# A nanobody against a putative bacterial 3-methyladenine DNA glycosylase

The starting design was a 126-residue nanobody (VHH) that sat on a putative bacterial 3-methyladenine DNA glycosylase mainly through its CDR3 loop. Structures and binding outcomes alike were predicted by a computer model, not measured.

Target sequence: MAKPADGFVLGQEFFDRDTVTIARELLGKVLVREIDGTRLWGRLVEVEAYLGPDDLAAHSRGGRRTPRTEVMFGAPGHAYVYFTYGMHWCLNFVTREEGVPQAVLVRALEPGPGVGRCGGPGLVTRALSIDRALNGVRLQPPDLYVIDDGAPRQRVFVTPRIGVQGTGRWEKRHLRFCVDSPYLSRRLKKA

Starting sequence: QVQLQESGGGLVMTGGSLRLSCAVSGRTSSIIFIAWFRQAPGKEREFVSGMVWKDGKTYSADSVKDRFTISRDKTKNTVYLQMNSLKPEDTAVYYCAAIPEGRNANVEDADDYDYWGQGTQVTVSS

A model of the two together, with the target as the first chain:
């Protein structure tokens, strides 16, 4: 079994930037989860940006600040983990400076050795054993973090987000970022 | 519009059981997820148990998952919460709530629910 990719950890400063820029740059980076001394990892191939408070698809829409969304208003480089009616956990990376409630949703990974299917947000969290216990944690070793291992950048494709119906013009905004990969949750349309 | 009406609350001894009902009316085909919340005095509303409307899959809070069961009678459009092995800390007003559109909804966040019942009091005595 190959060990997790070596590289440098993306610190809080990486996440304290424009959310769309972060989403594009996250593609090809490595998400690492350590559980009881075992490192599970996968390469980010699909993410979505959520641009609250204006984004009607975001949990922070309209500036909604509840005990559950509080983490989105906090410091960048923290996980926001929640359970959805799709019956799975979703992992988000909080972005932008404190007070600006934006985030990047992890939708799919290319799985590392020994890691199960990661072609959907619930599959990612199942494969990496991510649940409420990680909500609000800082993205840093050892538990949950992102590595830049120097892999060559791939072409980024941008599409509307998946599952955001009923959000007016936000439904059509191109805020799903992915690379051409067989591991996507939804294949790219042939143009 | 969706209307929700709870019933079945009351006083019960520690270790006892109670079944709450939520009658659902109106545009029931627009419901995606339905859940029970509870609120003890001075506390925020707390997610208890919920169900995907169409396929009946359920999700319950860890504090109740071994004791409470959500179910639905499709013929009556009624959702139930069976509460067993009740404890004094289960004392609260219990609410039925529904999400008619829940894109990116956190099912544990009361603010993601559009429709609410009036609540029914459950009191568990020692």
């Amino acid at each position: 079994m190959a060990k997790p990719a070596d590289g440098f950890v993306l610190g809080q400063e990486f996440f304290d930037r424009d959310t769309v820029t972060i989403a594009r740059e996250l593609l090809g980076k490595v998400l690492v989860r350590e559980i009881d001394g075992t490192r599970l990892w996968g390469r980010l191939v699909e993410v979505e940006a959520y641009l609250g408070p204006d984004d009607l698809a975001a949990h922070s829409r309209g500036g909604r600040r509840t005990p559950r969304t509080e983490v989105m208003f906090g410091a960048p480089g923290h996980a926001y983990v929640y359970f959805t009616y799709g019956m799975h956990w979703c992992l988000n990376f909080v972005t932008r400076e404190e007070g600006v409630p934006q985030a990047v949703l992890v939708r799919a990974l290319e799985p590392g050795p020994g890691v199960g299917r990661c072609g959907g947000p619930g599959l990612v969290t199942r494969a990496l054993s991510i649940d409420r216990a990680l909500n609000g944690v800082r993205l840093q070793p050892p538990d949950l973090y992102v590595i830049d291992d120097g892999a060559p950048r791939q072409r980024v494709f941008v599409t509307p987000r998946i599952g955001v119906q009923g959000t007016g013009r936000w439904e059509k905004r191109h805020l799903r970022f992915c690379v051409d990969s067989p591991y996507l949750s939804r294949r790219l349309k042939k143009a | 519009q969706v209307q929700l009406q709870e019933s079945g609350g009351g006083l019960v001894m520690t270790g006892g059981s109670l079944r709450l009902s939520c009658a659902v009316s109106g545009r029931t085909s627009s419901i995606i997820f339905i859940a029970w919340f509870r609120q003890a005095p001075g506390k925020e509303r707390e997610f208890v148990s919920g169900m995907v409307w169409k396929d009946g899959k359920t999700y319950s809070a860890d504090s109740v998952k071994d004791r409470f069961t959500i179910s639905r009678d499709k013929t009556k459009n009624t959702v139930y919460l069976q509460m067993n092995s009740l404890k004094p800390e289960d004392t609260a007003v219990y609410y039925c709530a529904a999400i008619p559109e829940g894109r990116n909804a956190n099912v544990e966040d009361a603010d993601d629910y559009d429709y609410w019942g009036q609540g029914t009091q459950v009191t568990v005595s020692s």

Numbering runs sequentially along each chain, not by an antibody scheme, and residues are the binder's unless marked as the target's.

In CDR3, Val107 made a backbone-to-backbone hydrogen bond with target Phe83 and lay against target Phe83, Thr84 and Tyr85. Ile32 and Phe33 of CDR1 also met target Tyr85, while Val52, Lys57 and Tyr59 of CDR2 gathered around target Met87. Salt bridges joined framework Glu44 to target Arg68, Glu108 to target Arg132, and Asp112 to target Arg61 and Arg64.

## Round 1: p.Gly102Pro and p.Asp111Tyr

In CDR3, the Gly102 backbone hydrogen-bonded to target Tyr85, and Asp111 rested on target Thr66. In the doubly substituted variant, the binder's predicted hold on the target was stronger, and it became the baseline.

Pro102 only grazed target Tyr85 and Gln165. Tyr111 stayed on target Thr66 and added a backbone hydrogen bond to target Arg64. Proline may have stiffened the loop, or tyrosine covered the target's surface better, but the effects were not separated.

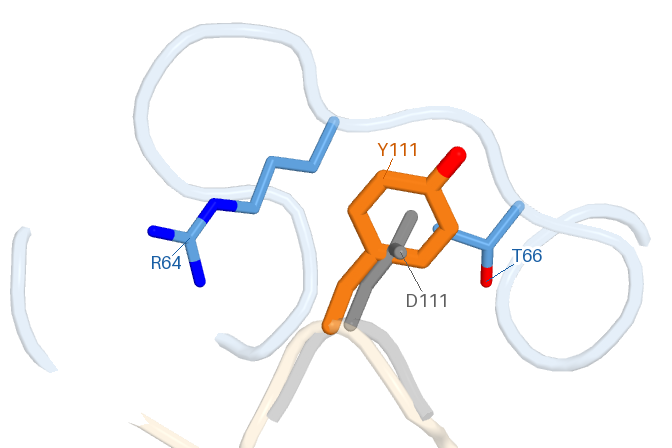
The p.Asp111Tyr site beside target Arg64 and Thr66, with the old side chain gray, the new one orange and target residues blue. Only one of the repeated predictions is pictured each time, with dashes for its possible hydrogen bonds; the text follows the consensus of the predictions, so the two can differ.

## Round 2: p.Ile32Ala and p.Tyr111Glu

Ile32 in CDR1 touched target Tyr85, and Tyr111 engaged target Arg64 and Thr66. Put simply, these substitutions were predicted to make the binder stick far less tightly, and the baseline stood.

Both new residues kept those contacts, although Ala105 came off target Tyr85. The contacts explained little, but smaller side chains may have buried less nonpolar surface.

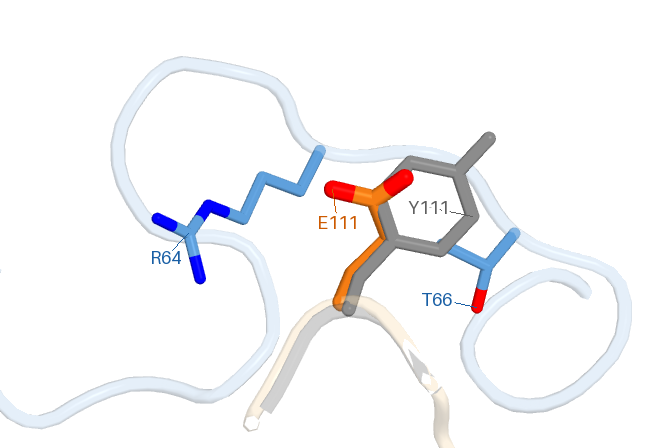
The p.Tyr111Glu site with target Arg64 and Thr66.

## Round 3: p.Asn104Arg and p.Val107Tyr

Asn104 in CDR3 hydrogen-bonded to target Ala57, His59 and Tyr82, while Val107 lay along target Phe83 to Tyr85. The variant's modelled grip loosened greatly, and neither substitution was kept.

The binder could not be placed reliably, so no new contacts could be read. Either bulky replacement may have been too large for a closely fitted site.

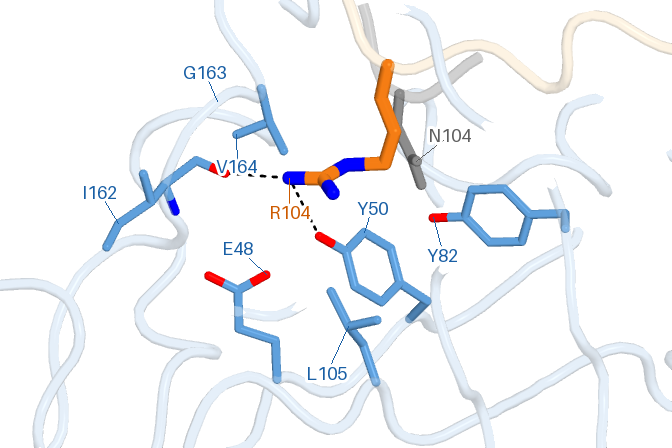
The p.Asn104Arg site among target residues including Glu48, Tyr50, Tyr82 and Ile162.

## Round 4: p.Asn104Asp and p.Asn106Asp

Asn104 bonded to target Ala57, His59 and Tyr82, and its CDR3 neighbour Asn106 leaned on that same tyrosine. With both changed to aspartate, the predicted hold was weaker, and the baseline remained.

Asp104 hydrogen-bonded to target His59, Tyr82 and Thr84, and Asp106 formed a salt bridge with target Arg68. These contacts looked favorable, but they may not have repaid the cost of stripping water from charged groups.

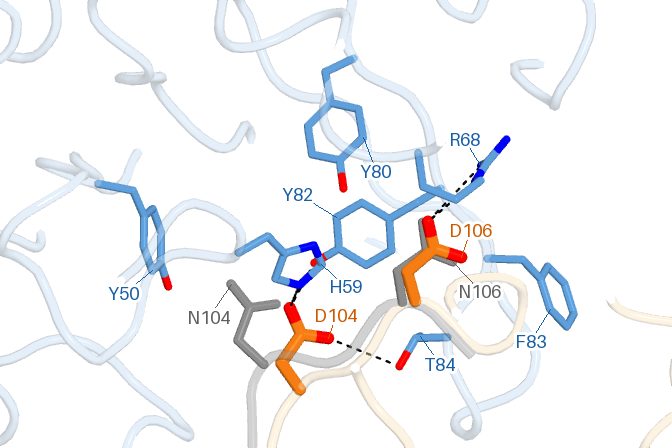
The p.Asn104Asp and p.Asn106Asp sites near target His59, Arg68, Tyr82 and Thr84.

## Round 5: p.Asn104Glu and p.Ala105Asp

Asn104 had its bonds to target Ala57, His59 and Tyr82; Ala105 touched target Tyr85 and bonded through its backbone to target Thr84. The pair was predicted to make the binder stick much less tightly and was dropped.

No dependable binding arrangement emerged. As in round 4, added negative charge in this stretch may have been costly to bury, despite the target's nearby arginines.

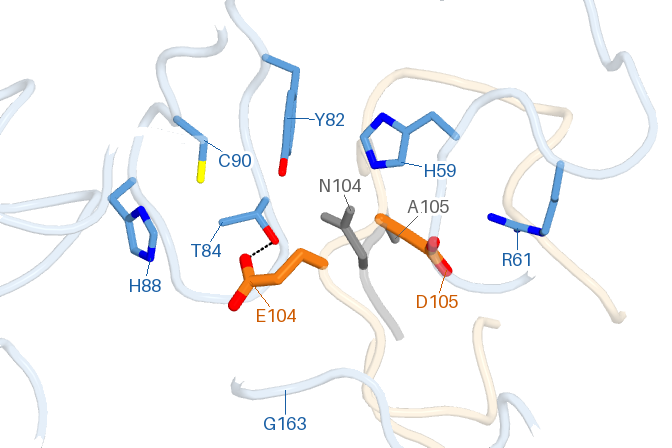
The p.Asn104Glu and p.Ala105Asp sites near target His59, Arg61, Tyr82 and Thr84.

## Round 6: p.Pro102Ile and p.Ala110Pro

Pro102 brushed target Tyr85 and Gln165, whereas Ala110, further along CDR3, had no lasting target contact. The variant's computed grip neither tightened nor loosened appreciably, so the baseline stayed.

Ile102 made the same glancing contacts as proline, Pro110 just reached target Arg68, and Asp109 gained a salt bridge to that arginine. Both substitutions may have been neutral, or their effects may have cancelled.

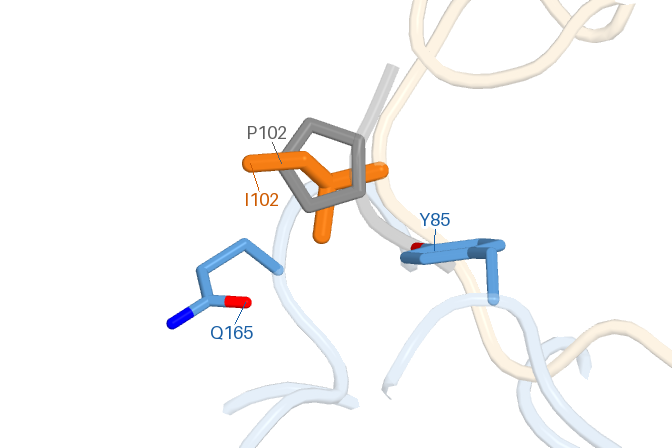
The p.Pro102Ile site with target Tyr85 and Gln165.

## Round 7: p.Ala105Gln

Ala105 sat against target Tyr85, its backbone bonded to target Thr84. In the p.Ala105Gln variant, the predicted hold was stronger, and the substitution joined the baseline.

Gln105 kept the same contacts, and the gains appeared elsewhere. Pro102 settled onto target Tyr85 and bonded backbone to backbone with target Gln165, while Tyr59 returned to target Met87. Glutamine probably helped indirectly, by changing how the loop was seated.

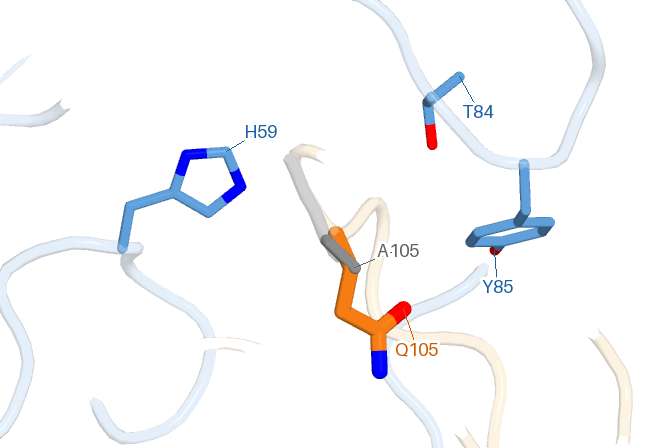
The p.Ala105Gln site with target His59, Thr84 and Tyr85.

## Round 8: p.Ile32Val and p.Asn104Tyr

Ile32 touched target Tyr85. Asn104 now hydrogen-bonded through its side chain to target Tyr50 and Ile162, and through its backbone to target His59, Tyr82, Tyr85 and Gly163. Put simply, the substitutions made the modelled binder stick far less tightly, and they were discarded.

Val32 lost steady contact. Tyr104 reached target Cys90 and Arg107, but the backbone bonds from Pro102 and Arg103 to target Gln165 and Gly163 disappeared. The ring may have displaced CDR3, though the shorter Val32 could also have contributed.

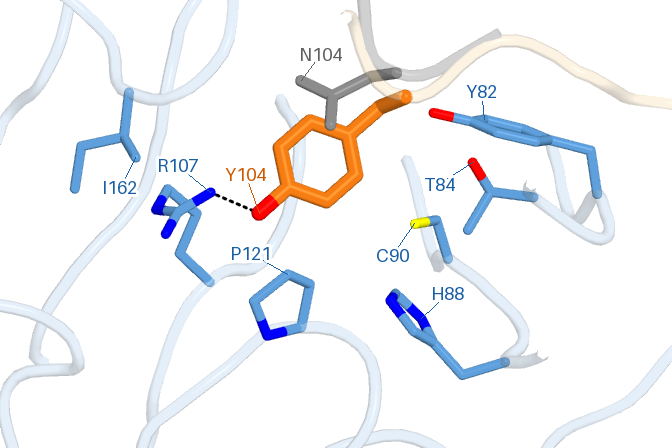
The p.Asn104Tyr site among target residues including Tyr82, Cys90, Arg107 and Ile162.

## Round 9: p.Gln105His

Gln105 lay on target Tyr85 and made a backbone bond to target Thr84. The predicted grip of the p.Gln105His variant loosened, so glutamine was retained.

His105 kept the backbone bond but left target Tyr85, as did Pro102. The backbone bonds from Pro102 and Arg103 also went. A rigid ring apparently could not seat the loop as flexible glutamine had.

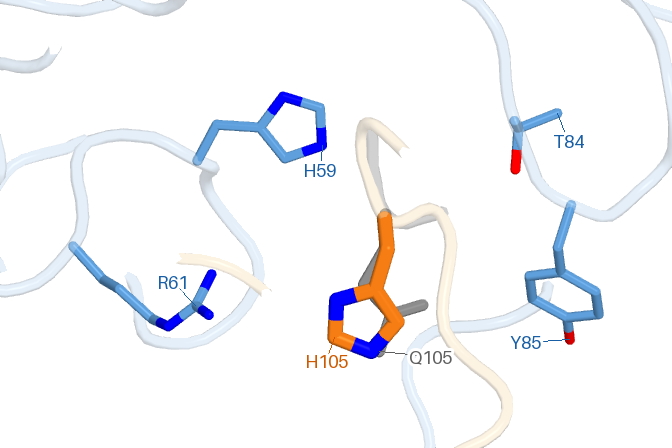
The p.Gln105His site with target His59, Arg61, Thr84 and Tyr85.

## Round 10: p.Val107Ala and p.Asp109Ile

Val107 covered target Phe83 to Tyr85. Asp109, also in CDR3, touched target Thr66 and Arg68 and hydrogen-bonded to the threonine. In this variant, the computed hold was far weaker, and the baseline stood.

The binder's position on the target became uncertain. Alanine would offer less nonpolar packing and isoleucine could not make aspartate's side-chain hydrogen bond, so either loss could have been responsible.

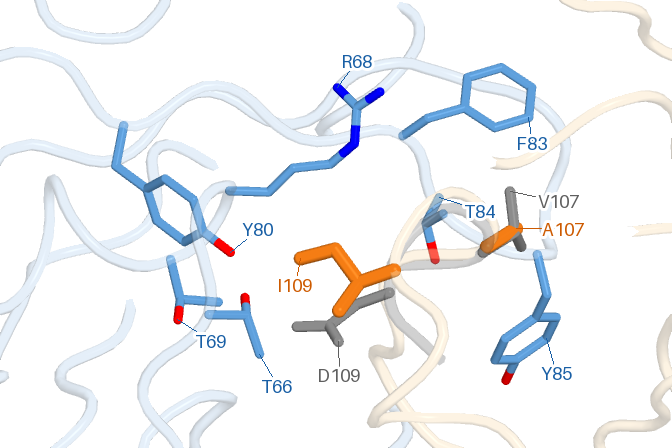
The p.Val107Ala and p.Asp109Ile sites near target Thr66, Arg68, Phe83, Thr84 and Tyr85.

## Round 11: p.Lys57Arg and p.Ala110Pro

Lys57 in CDR2 rested on target Met87, and Ala110 made no steady contact. Together, the substitutions were predicted to make the binder stick more tightly, and both entered the baseline.

Arg57 remained on target Met87 and Pro110 skimmed target Arg68, so the contacts did not explain the gain. Broader packing by arginine or loop stiffening by proline was plausible, although Pro110 had brought no net benefit alongside Ile102 in round 6.

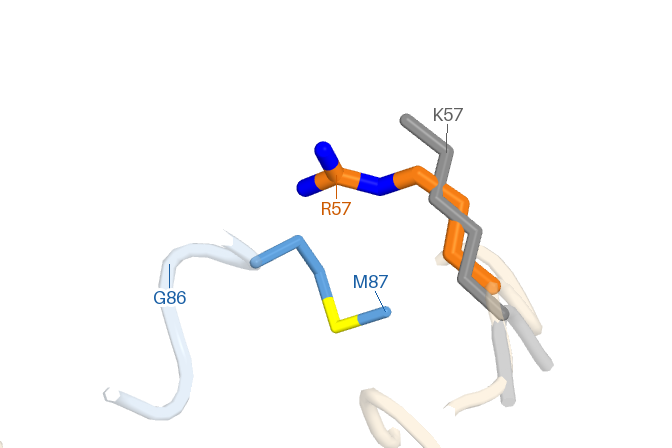
The p.Lys57Arg site with target Gly86 and Met87.

## Round 12: p.Pro102Thr

Pro102 lay against target Tyr85 and Gln165 and shared a backbone bond with the latter. The modelled grip of the p.Pro102Thr variant loosened sharply, and proline stayed.

Thr102 made only a backbone bond to target Tyr85. Arg103 lost its backbone bond to target Gly163, and Asn104 and Gln105 lost contacts with target Tyr85. Proline's nonpolar surface, which isoleucine shared in round 6, may have mattered along with its rigidity.

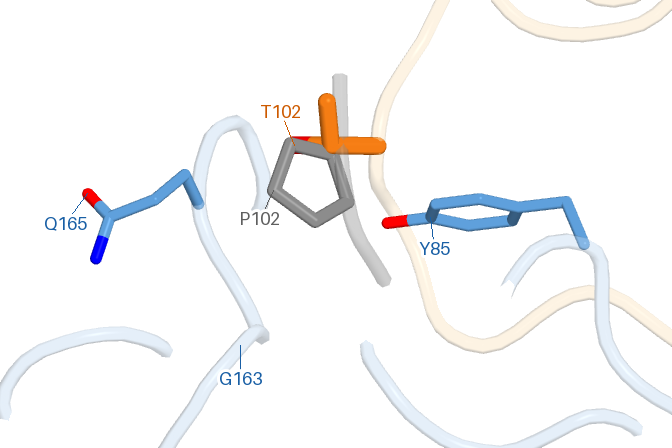
The p.Pro102Thr site with target Tyr85, Gly163 and Gln165.

## Round 13: p.Pro102Gly and p.Gln105Ala

These substitutions restored the starting residues at Pro102, which touched target Tyr85 and Gln165, and Gln105, which met target Thr84 and Tyr85. The predicted hold was weaker, and the baseline was unchanged.

Gly102 scarcely reached target Gln165. Ala105 kept the local contacts, but Asn104 lost backbone bonds to target Tyr82 and Tyr85. This suggested that proline, glutamine or both helped position the residues between them.

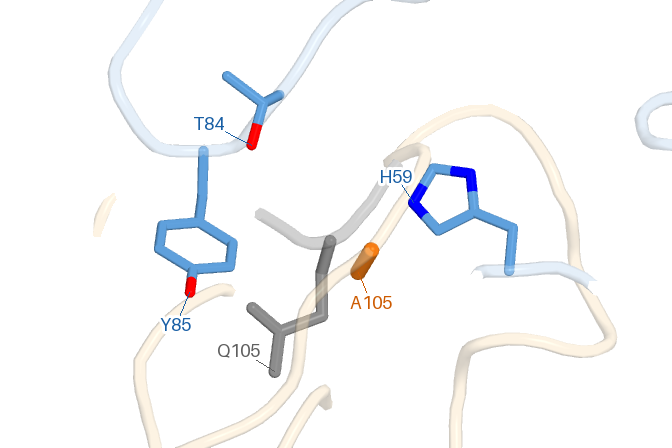
The p.Gln105Ala site with target His59, Thr84 and Tyr85.

## Round 14: p.Asn106Ser and p.Tyr111Ile

Asn106 leaned on target Tyr82, and Tyr111 on target Arg64 and Thr66. Put simply, the pair was predicted to make the binder stick far less tightly, and it was not carried forward.

Both replacements preserved those contacts, and Ser106 added a hydrogen bond to target Arg68. However, Pro102 stopped packing against target Gln165, and Asn104 lost its bond to target Tyr85. The loop may have shifted, though the contacts hardly accounted for so large a drop.

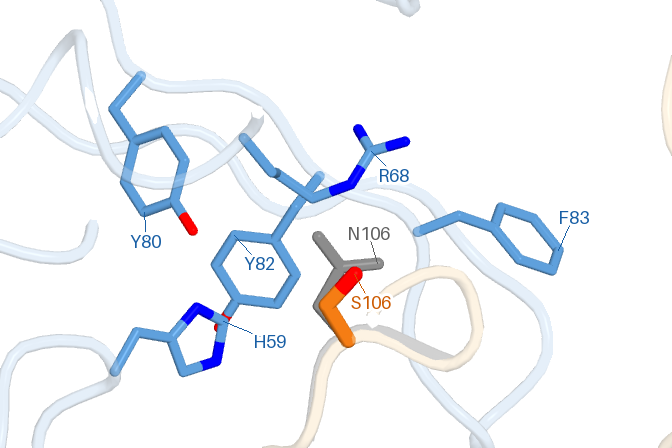
The p.Asn106Ser site near target His59, Arg68 and Tyr82.

## Round 15: p.Arg103Glu and p.Asn106Asp

Arg103 in CDR3 bonded backbone to backbone with target Gly163 and lay on target Val164 and Thr167, close to the like charge of target Arg61. Asn106 touched target Tyr82. The variant's computed grip loosened greatly, and the baseline remained.

No trustworthy placement was found. Reversing the charge might have been expected to ease repulsion, but acids in this stretch again appeared poorly tolerated. Neither substitution could be blamed alone.

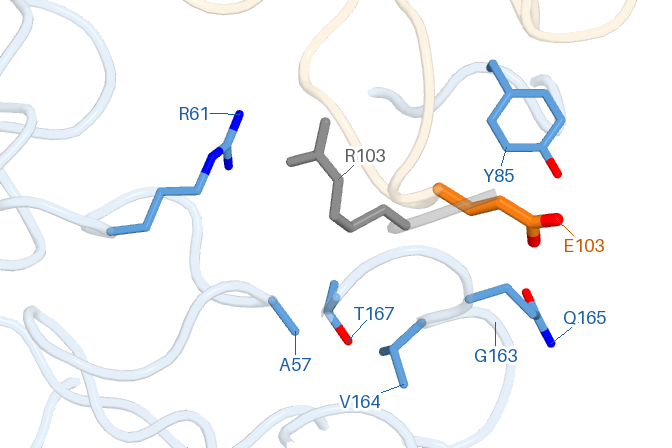
The p.Arg103Glu site near target Arg61, Gly163, Val164 and Thr167.

## Round 16: p.Phe33Leu and p.Arg103Lys

Phe33 in CDR1 met target Tyr85, and Arg103 engaged target Gly163, Val164 and Thr167. With both replaced, the predicted hold was much weaker, and neither change was kept.

Leu33 still touched target Tyr85, but Asn104 and Gln105 lost contacts with it, and Lys103 retained only target Thr167. The aromatic ring, arginine's shape or both probably mattered, since preserving nonpolar character and charge was not enough.

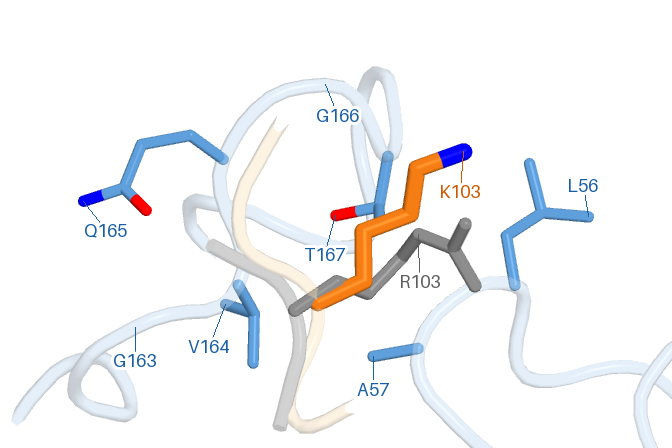
The p.Arg103Lys site near target Gly163, Val164 and Thr167.

## Round 17: p.Asn106Leu

Asn106 rested on target Tyr82, a strand residue. This single substitution was predicted to make the binder stick far less tightly, so asparagine stayed.

Leu106 touched target His59 and Arg68 as well as that tyrosine, but Asn104 lost hydrogen bonds to target Tyr50, Tyr82 and Tyr85. The nonpolar side chain seemed to gain packing at the expense of the neighbouring polar network.

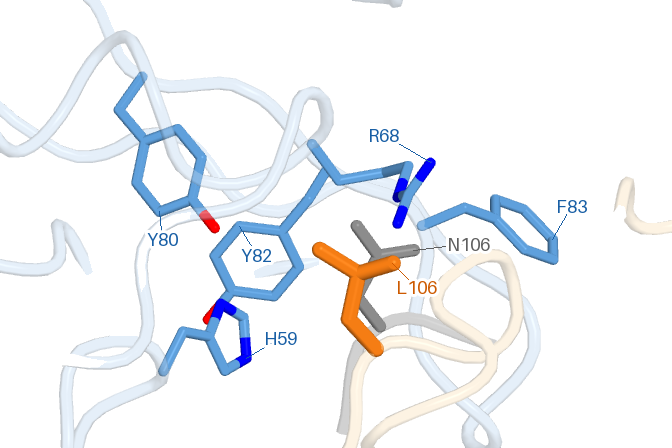
The p.Asn106Leu site with target His59, Arg68, Tyr80, Tyr82 and Phe83.

## Round 18: p.Arg103Leu

Arg103 lay along target Gly163, Val164 and Thr167, near target Arg61. The modelled grip of the p.Arg103Leu variant loosened, and the baseline stood.

Leu103 nestled against target Ala57, Val164 and Thr167 but lacked the backbone bond to target Gly163, and Pro102 let go of target Gln165. Arginine's support for this backbone pairing probably outweighed any charge repulsion.

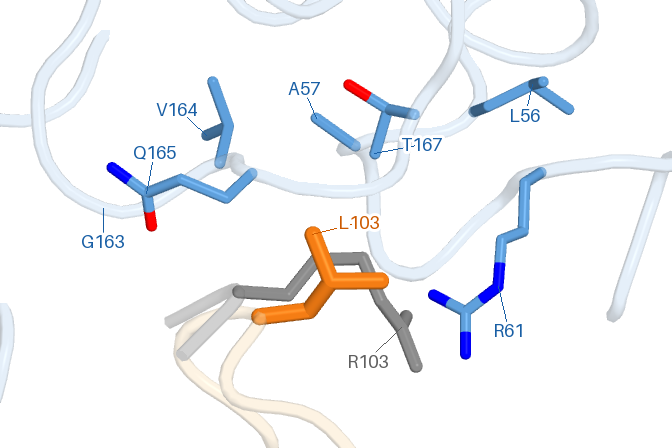
The p.Arg103Leu site near target Ala57, Arg61, Val164 and Thr167.

## The resulting design

The best design was the round 11 baseline, carrying p.Lys57Arg, p.Gly102Pro, p.Ala105Gln, p.Ala110Pro and p.Asp111Tyr. It was predicted to bind far better than the start, with a confidently modelled interface.

Final sequence: QVQLQESGGGLVMTGGSLRLSCAVSGRTSSIIFIAWFRQAPGKEREFVSGMVWKDGRTYSADSVKDRFTISRDKTKNTVYLQMNSLKPEDTAVYYCAAIPEPRNQNVEDPYDYDYWGQGTQVTVSS

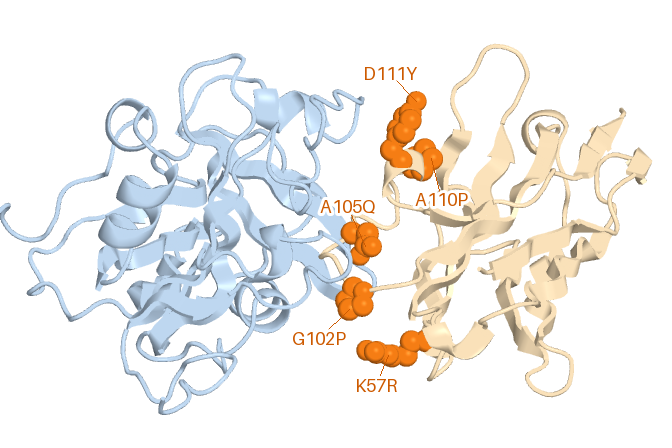
The whole final complex, with the target pale blue, the binder pale orange and side chains that differ from the start as orange spheres.

## What the predictions favored

The predictions favored a CDR3 whose backbone paired with target Phe83, Gly163 and Gln165, with side chains that supported this fit. Single substitutions gave the clearest evidence: nonpolar, rigid proline over threonine at 102, arginine over leucine at 103, flexible glutamine over alanine or histidine at 105, and polar asparagine over leucine at 106.

Paired substitutions suggested, less directly, a small neutral amide at 104, compact valine at 107, aspartate at 109 and tyrosine at 111, with Ile32 and Phe33 against target Tyr85. Arg57 and Pro110 were favored together. Around this core, CDR2 covered target Met87, while Glu44, Glu108, Asp109 and Asp112 paired with target arginines.

The predictions disfavored every variant that put an acid at positions 103 to 106, enlarged Asn104 or resized Val107. Extra packing or salt bridges did not rescue variants that lost the loop's backbone hydrogen bonds.